A phenylalanine on a β-strand, surrounded by hydrophobic and charged neighbors, marks the site on the target, a bacterial S1 motif domain-containing protein. The binder is an antibody Fv. All structures are modeled, and the effects on binding are estimates untested by experiment.

Target sequence: MSAEGLQVAKDCIEGITAEVEVGKLYRGKVVSIKDFGCFVEVLPGKDGLVHISELANFRVKKTEDIVKDGDEIWVKCIGVDDKGRVKLSRKAAMEERKAEFSDDEEGGEGPDTSDDSEE

Starting Fv: VH: QVQLVQSGAEVKKPGSSVKVSCKASGGTFSDYDYSWVRQAPGQGLEYLGEVYSYFGSTNYNKKFKGRVTITADKSTSTAYMELSSLRSEDTAVYYCARDGDYSTSWLDHIAYWGQGTMVTVSS VL: DVVMTQSPLSLPVTLGQPASISCRSSQSVETSYGYTYLNWFQQRPGQSPRRLIYKAKNRVSGVPDRFSGSGSGTDFTLKISRVEAEDVGVYYCMQDKQSSPTFGQGTKLEIK

Structure prediction before any mutation:
């Protein structure tokens, strides 16, 4: 049993979904920075790629201009490749959250939510 | 089964460039990242960079400051590494490597290795 | 860059005896959930490296069970429970969390 297999079993015991679902938003933690984007852990033991083109709605020169190792960011699962690796989008997540809060207009405090957990 | 077959040994002069090829089999080429690692005679291992073959996106070791160019050609299932402005210190065996298959993580690099390509830089 | 420091650099071992190789990273290579992106490789004389261990503790398929990995945070260990003649070679740790993977200096295992 691999370490990932053990973690999936623990998640099931705790009632946590083991798989990342296409179209769903996650508050993930940046675990690695690359020239082409970053990897974000969205569930225990599950990472996905935010390609540099998916970091913002403008051209990004360097990944580290937008995110740092250890940052918590909102991302949306936009696909899973044939190997089962997760693809994520920060820009899609920001647009979805922006639209959701604009429509709600209520002054009610969404607990722990902000449009961008970065400074 | 995964196989990474590299091009043959090269002898180069200082200031020139070398391009090493790595033909991959044993999986769909574009599903994997391909990394390049070198080993100078009697020395340890040094990462040069990688390419995600599907998107052509790259990551480079800053030590090489743009001397390294890594590419992928999915029509031939071949990754390439080009090192320019060669110096005697660049004499090494150059290895290509591919991602593993043991998890769905993007952070499972440098699992399978090619046979290596000796590059000798001498006057 | 994350510096990976191995000890010892030279490890003479009697056949059948255990061997232990230490690897220390200058920064944590562990996620907040406790997963580590630490790999171990073996390079036999005249051969390409091969991966033995991934994510600090997981043996690659086909690697003998006398090899095991342990550790967390910044301190990792590769153990060989009973050294065999075919285990001669150089062993490297590598971190694969940060922007550029980095390797330890290598530990040369020899039969004395």
């Amino acid at each position: 049993m691999s370490a990932e297999g053990l973690q999936v079993a623990k998640d099931c015991i705790e009632g946590i979904t083991a798989e990342v679902e296409v179209g769903k938003l996650y508050r993930g933690k940046v675990v690695s920075i690359k020239d082409f984007g970053c990897f974000v852990e969205v569930l225990p033991g599950k990472d996905g790629l935010v390609h540099i083109s998916e970091l913002a709605n403008f051209r990004v020169k360097k990944t580290e201009d937008i995110v740092k190792d250890g940052d918590e960011i909102w991302v949306k699962c936009i696909g899973v490749d044939d190997k089962g690796r997760v693809k994520l989008s920060r820009k899609a997540a920001m647009e979805e959250r922006k639209a959701e809060f604009s429509d709600d207009e209520e002054g009610g405090e969404g607990p722990d939510t902000s449009d961008d957990s970065e400074e | 089964q995964v196989q990474l077959v590299q091009s043959g040994a090269e002898v180069k002069k200082p200031g020139s460039s070398v391009k090493v090829s790595c033909k991959a089999s044993g999986g769909t080429f574009s599903d994997y990242d391909y990394s390049w690692v070198r080993q100078a005679p009697g020395q340890g291992l040094e990462y040069l960079g990688e390419v995600y073959s599907y998107f052509g996106s790259t990551n480079y070791n800053k030590k090489f400051k743009g001397r390294v160019t890594i590419t992928a050609d999915k029509s031939t299932s071949t990754a390439y590494m080009e090192l320019s402005s060669l110096r005697s210190e660049d004499t090494a065996v150059y290895y290509c490597a591919r991602d593993g298959d043991y998890s769905t993580s993007w952070l499972d690099h440098i699992a399978y290795w090619g046979q290596g390509t000796m590059v000798t830089v001498s006057s | 860059d994350v510096v990976m420091t191995q000890s010892p650099l030279s490890l003479p071992v009697t056949l059948g005896q255990p061997a232990s190789i230490s690897c220390r990273s200058s920064q944590s290579v562990e996620t907040s959930y406790g997963y580590t992106y630490l790999n171990w490789f073996q390079q036999r004389p005249g051969q390409s490296p091969r991966r033995l261990i991934y994510k600090a503790k997981n043996r690659v398929s086909g690697v003998p069970d006398r090899f095991s990995g342990s550790g967390s945070g910044t301190d990792f260990t590769l153990k060989i429970s009973r050294v065999e003649a075919e285990d001669v070679g150089v062993y490297y740790c590598m971190q694969d969390k940060q922007s550029s993977p980095t390797f330890g200096q290598g530990t040369k295992l020899e039969i004395k």

Binder residues carry H: or L: for the heavy or light chain, target residues have no prefix, and numbering is sequential along each chain. Initially, H:W106 and H:L107 of CDR-H3 cover that phenylalanine, F39, while H:E50, H:D99 and L:K97 form salt bridges with K34, R85 and D69, respectively. Each variant is made from, and compared with, the best design so far, called the template.

H:S57A/L:K97R is predicted to have no appreciable effect on binding. In CDR-H2, alanine still touches F36 but loses the hydrogen bond to H51. In CDR-L3, arginine preserves the D69 salt bridge and the backbone bond to S32, and rests against V31 instead of hydrogen bonding to it. New salt bridges, H:D33 to R85 and H:K65 to D35, may offset the losses. The template is unchanged.

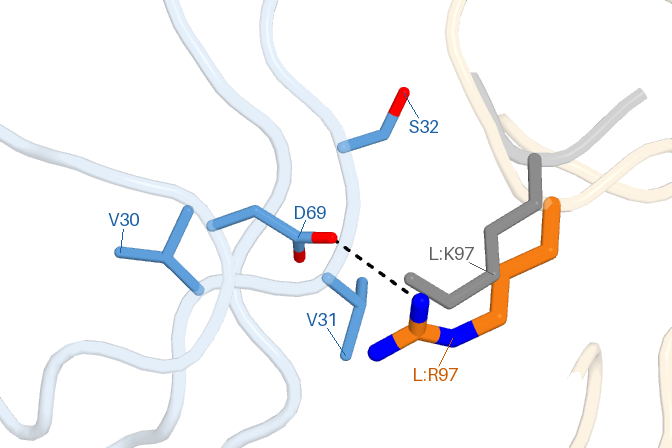
L:K97R is shown with the old side chain in gray, the new one in orange, and target residues V30, V31, S32 and D69 in blue. The close-ups each come from a single predicted structure, whose polar contacts are dashed; only those that persist from model to model count as bonds in the text.

For the L:S99F variant, predicted affinity falls. This CDR-L3 serine hydrogen bonds to K34 through its backbone. A phenyl ring may be too bulky for so close an approach, but the variant cannot be placed reliably on the target.

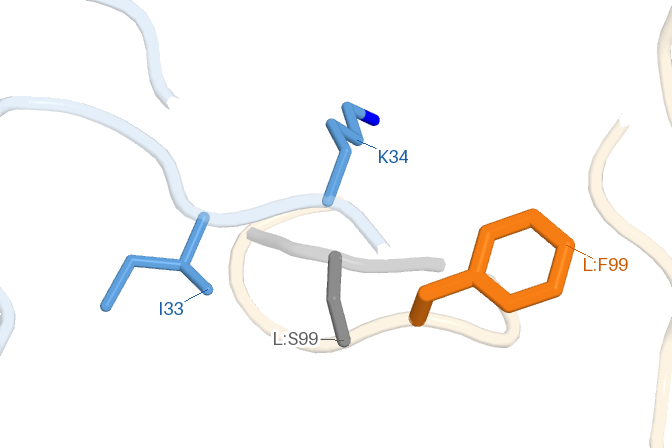
L:S99F is shown with I33 and K34.

Following L:K55S, the Fv is expected to bind less tightly. This CDR-L2 lysine has no persistent contact with the target, and the variant's binding geometry is uncertain, so contacts do not explain the loss.

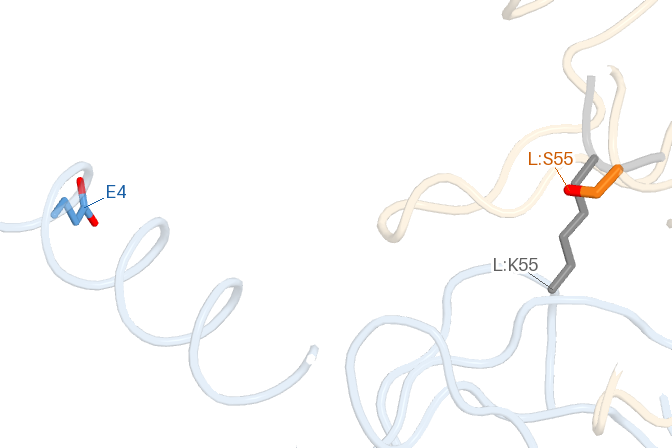
L:K55S is shown with E4.

With H:L107D/L:Y35N, the modeled Fv holds the target less firmly. In the template, the leucine lies against S32 and F39, and the CDR-L1 tyrosine against G45. No dependable complex emerges for the variant. Burying a carboxylate beside F39 would plausibly be costly, although neither mutation is tested alone.

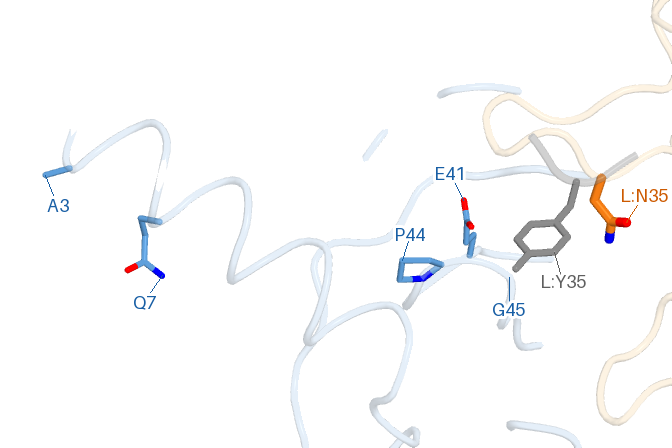
L:Y35N is shown with E41, P44 and G45.

With H:T104Q, the computed association seems to hold. Glutamine meets G84 much as threonine does, suggesting some latitude at this CDR-H3 position. Elsewhere, contacts form with R85 and K87 while hydrogen bonds to D35 disappear. The mutation is not retained.

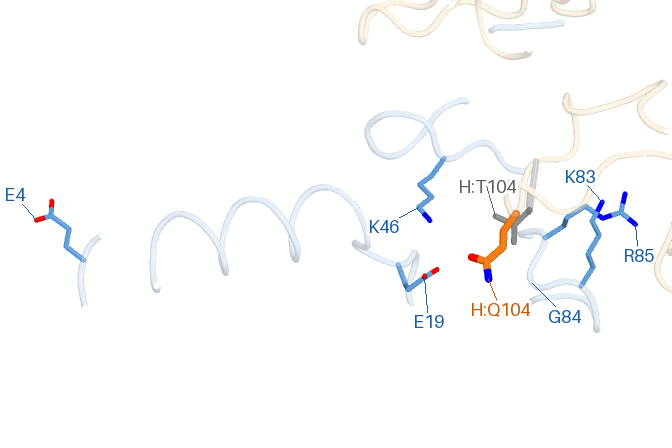
H:T104Q is shown with K83, G84 and R85.

L:T31K is predicted to be unfavorable. The CDR-L1 threonine sits against V31 and E41. Lysine could in principle pair with E41, but the model settles on no clear arrangement. A compact side chain may suit these strands better than a long, charged one.

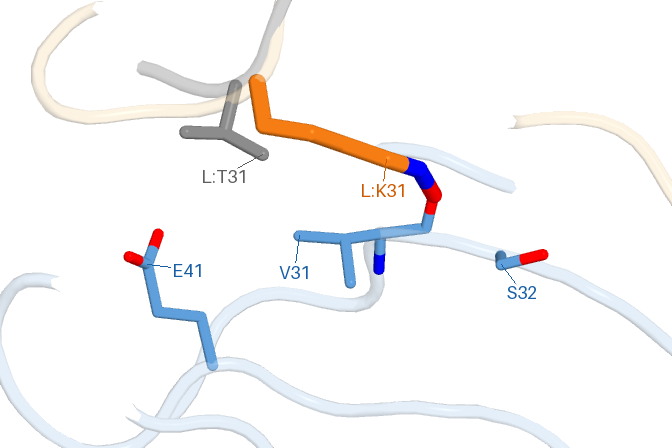
L:T31K is shown with V31, S32 and E41.

For the H:Y54E/L:Y33F variant, predicted affinity rises. The CDR-H2 tyrosine has no stable partner, whereas glutamate forms a salt bridge with K87, despite the like charge of nearby D81. In CDR-L1, phenylalanine keeps the tyrosine's contacts with E41, L43 and P44, so the hydroxyl appears dispensable. The new ion pair is a plausible source of the gain, but the contributions cannot be separated. Both mutations enter the template.

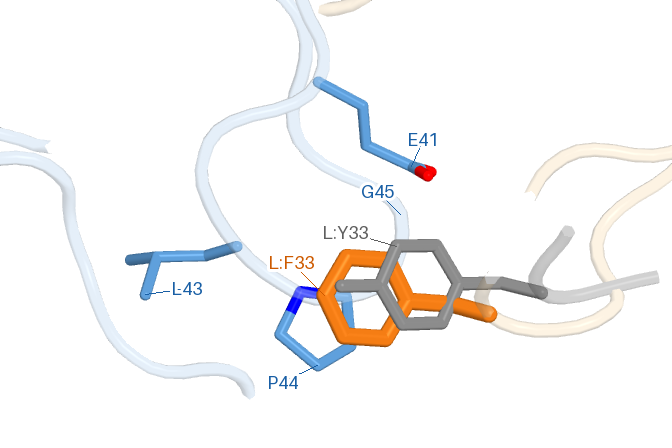
L:Y33F is shown with E41, L43, P44 and G45.

Following H:Y52N/H:D101S, the Fv is expected to bind far less tightly. H:Y52 in CDR-H2 leans on F36 and F39, while H:D101 in CDR-H3 only grazes K83. A polar amide may be a poor partner for the aromatic rings, and losing the aspartate may disturb CDR-H3. With the mutations combined and no trustworthy structure, both ideas remain conjecture.

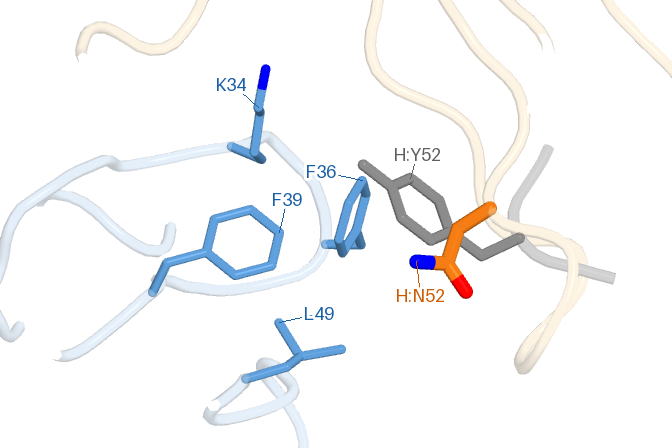
H:Y52N is shown with K34, F36, F39 and L49.

With H:S57W/H:W106Q, the modeled Fv holds the target about as firmly. The new tryptophan extends from F36 to L49 and H51, hydrogen bonding to the histidine. H:Q106 keeps contact with F39 and R85 and the hydrogen bonds to D47 and V86, but gives up packing against D47, G48 and L49. R85 also exchanges H:D99 for H:E54 as a partner. Surface gained by CDR-H2 may balance that lost by CDR-H3. Neither mutation is carried forward.

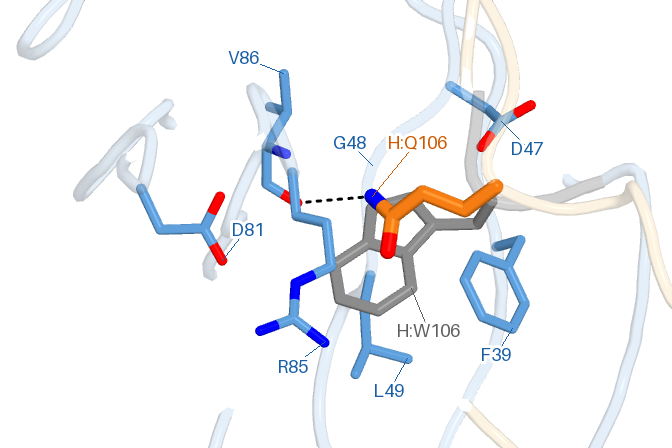
H:W106Q is shown with F39, D47, G48, L49, R85 and V86.

With H:Y52V, the computed association seems to improve. Valine keeps contact with F36 but no longer reaches F39. Meanwhile H:E50 and H:N59 close onto F36, and H:S57 hydrogen bonds to H51. A smaller side chain that is still hydrophobic, unlike the earlier asparagine, may let its neighbors settle around F36. This variant becomes the template.

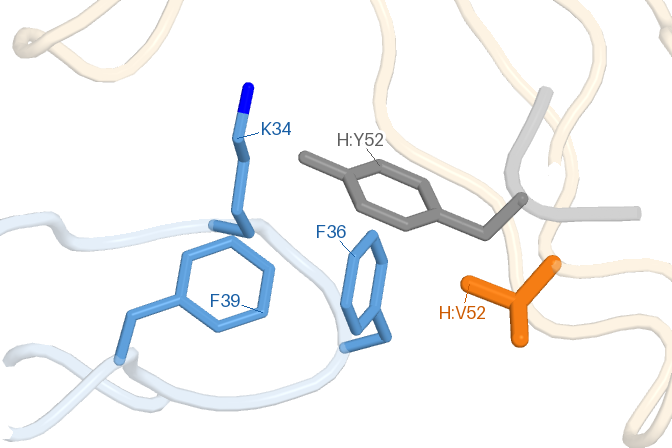
H:Y52V is shown with K34, F36 and F39.

H:N59D/H:S105N is computed to be unfavorable. In CDR-H2, aspartate preserves the contacts with K34, D35 and F36 but brings a negative charge next to D35. In CDR-H3, where serine hydrogen bonds to D47, asparagine bonds to the backbone of G45 and D47 and touches K46. Repulsion from D35 may outweigh these additions, although it is not isolated.

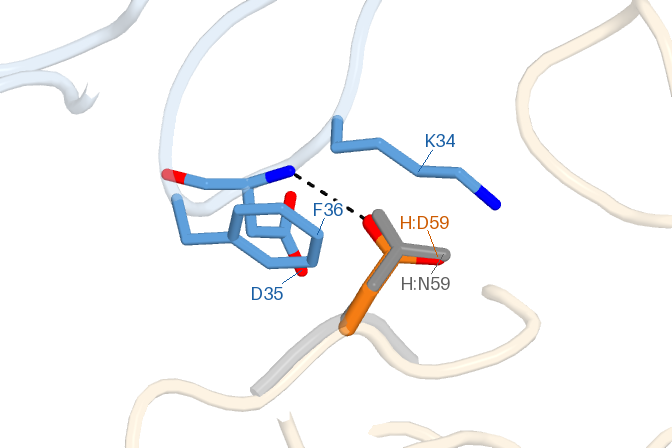
H:N59D is shown with K34, D35 and F36.

For the L:S32P variant, predicted affinity stays level. Proline makes fuller contact with K29, which the CDR-L1 serine only brushes, but this apparently adds little. The template keeps serine.

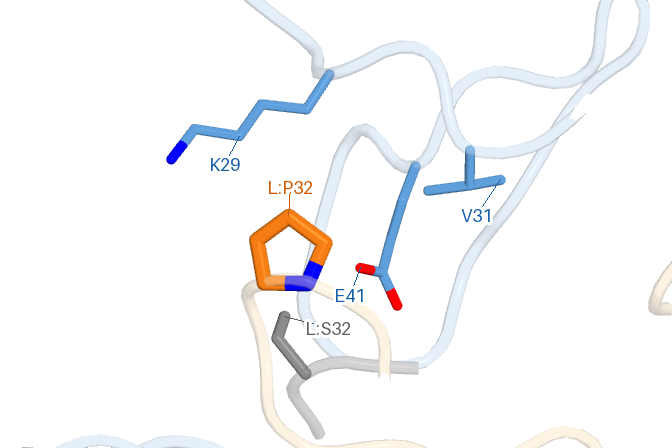
L:S32P is shown with K29, V31 and E41.

Following L:K97S, the Fv is expected to bind less tightly. Lysine pairs with D69 and hydrogen bonds to the V31 backbone, while its own backbone bonds to S32. Serine loses all of these and merely skims V31 and S32, suggesting that the position needs length and positive charge.

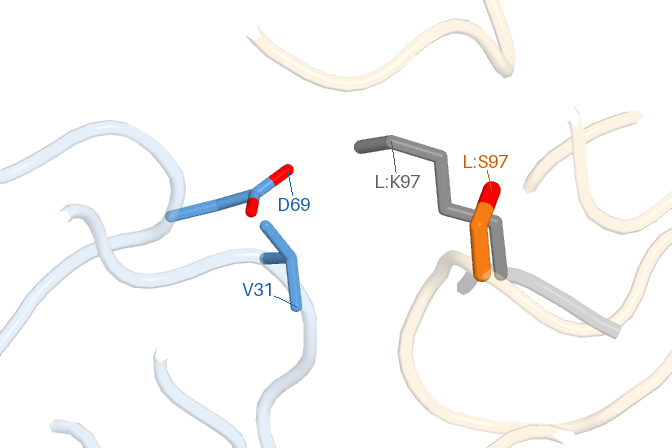
L:K97S is shown with V31 and D69.

With H:L107M, the modeled Fv holds the target more firmly. Methionine retains leucine's contacts with S32 and F39 and also reaches V31 and D47. Its flexible, unbranched side chain probably follows the strand surface more closely while staying nonpolar, a reading consistent with the loss in the variant carrying aspartate here. The mutation joins the template.

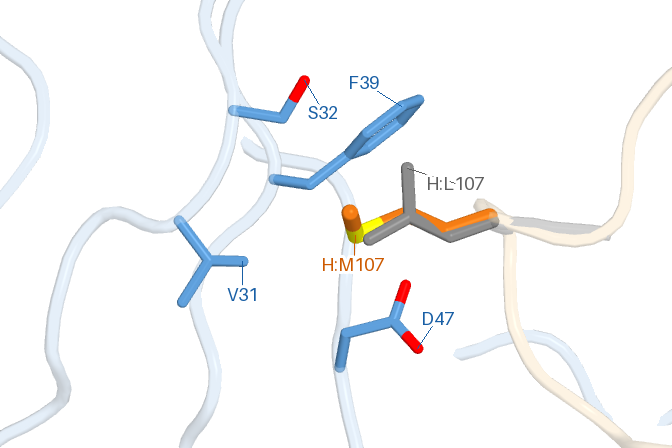
H:L107M is shown with V31, S32, F39 and D47.

With L:K97R/L:S99D, the computed association seems to deteriorate. Arginine keeps the D69 salt bridge but loses the bond to V31, and L:Q98 loses its hydrogen bond to D69. Aspartate maintains the backbone bond to K34 but lies near D35. Because an earlier variant tolerates L:K97R, charge repulsion is the likelier cause, though it is not tested separately.

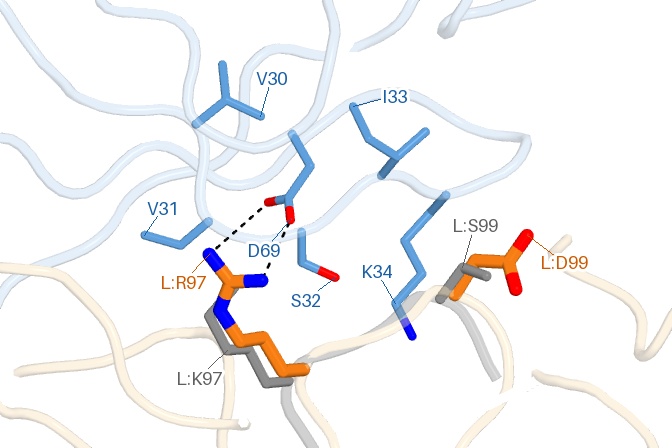
L:K97R/L:S99D is shown with V31, S32, I33, K34 and D69.

L:S32P, now on the template containing H:M107, again has no appreciable predicted effect. Proline replaces glancing contacts at K29 and E41 with closer packing against K29 alone, and is not adopted.

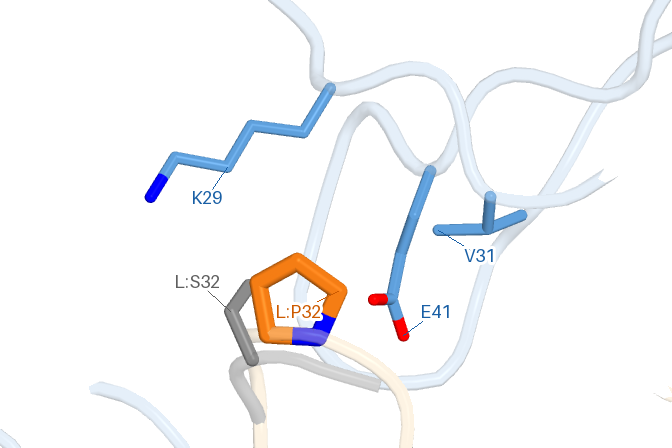
L:S32P is shown with K29, V31 and E41.

For the L:S99I variant, predicted affinity falls. Isoleucine keeps the backbone bond to K34 and adds contact with I33, but H:M107 parts from D47 and L:Q98 no longer bonds to D69. Together with the phenylalanine and aspartate variants, this suggests that side chains larger than serine disturb the neighboring contacts.

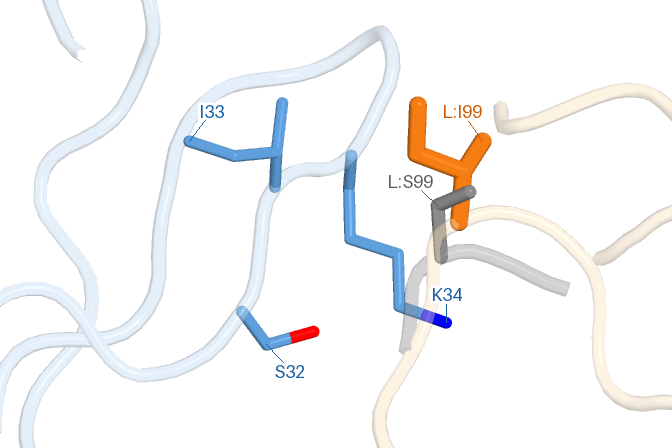
L:S99I is shown with S32, I33 and K34.

The best design is H:Y52V/H:Y54E/H:L107M/L:Y33F. It is predicted to bind far better than the starting Fv, and its interface is modeled with confidence.

Final Fv: VH: QVQLVQSGAEVKKPGSSVKVSCKASGGTFSDYDYSWVRQAPGQGLEYLGEVVSEFGSTNYNKKFKGRVTITADKSTSTAYMELSSLRSEDTAVYYCARDGDYSTSWMDHIAYWGQGTMVTVSS VL: DVVMTQSPLSLPVTLGQPASISCRSSQSVETSFGYTYLNWFQQRPGQSPRRLIYKAKNRVSGVPDRFSGSGSGTDFTLKISRVEAEDVGVYYCMQDKQSSPTFGQGTKLEIK

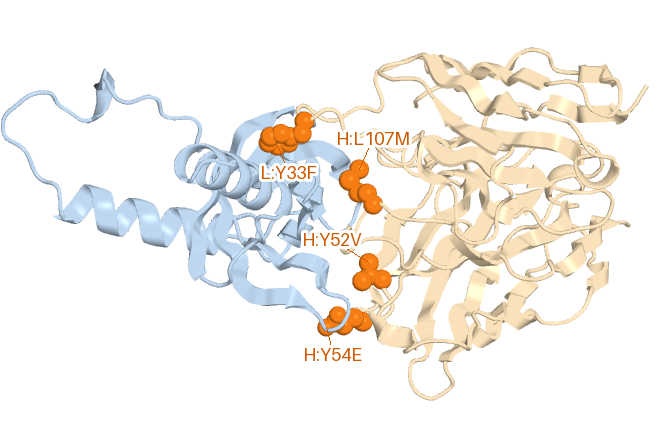
The final complex is shown with the target in pale blue, the binder in pale orange, and the side chains that differ from the start as orange spheres.

The predictions favor well-fitted nonpolar side chains over the target's phenylalanines: a flexible methionine at H:107 against F39 and a compact valine at H:52 against F36. H:W106 covers F39, G48 and L49, although glutamine is tolerated there when accompanied by H:W57. In CDR-L1, the favored design has a small residue at L:31 and an aromatic ring at L:33 against E41, L43 and P44.

Around this center, the models favor complementary charges, with a long basic side chain at L:97 for D69 and acidic residues at H:50 for K34, H:33 and H:99 for R85, and H:54 for K87. Of these, only L:97 is supported by a single mutation. Near D35 they favor neutral residues, asparagine at H:59 and serine at L:99. They disfavor bulk at L:99, lysine at L:31, and serine in place of L:K55 or L:K97. On the weaker evidence of paired mutations, they also disfavor acidic side chains beside D35 and small polar or charged replacements facing F36 and F39.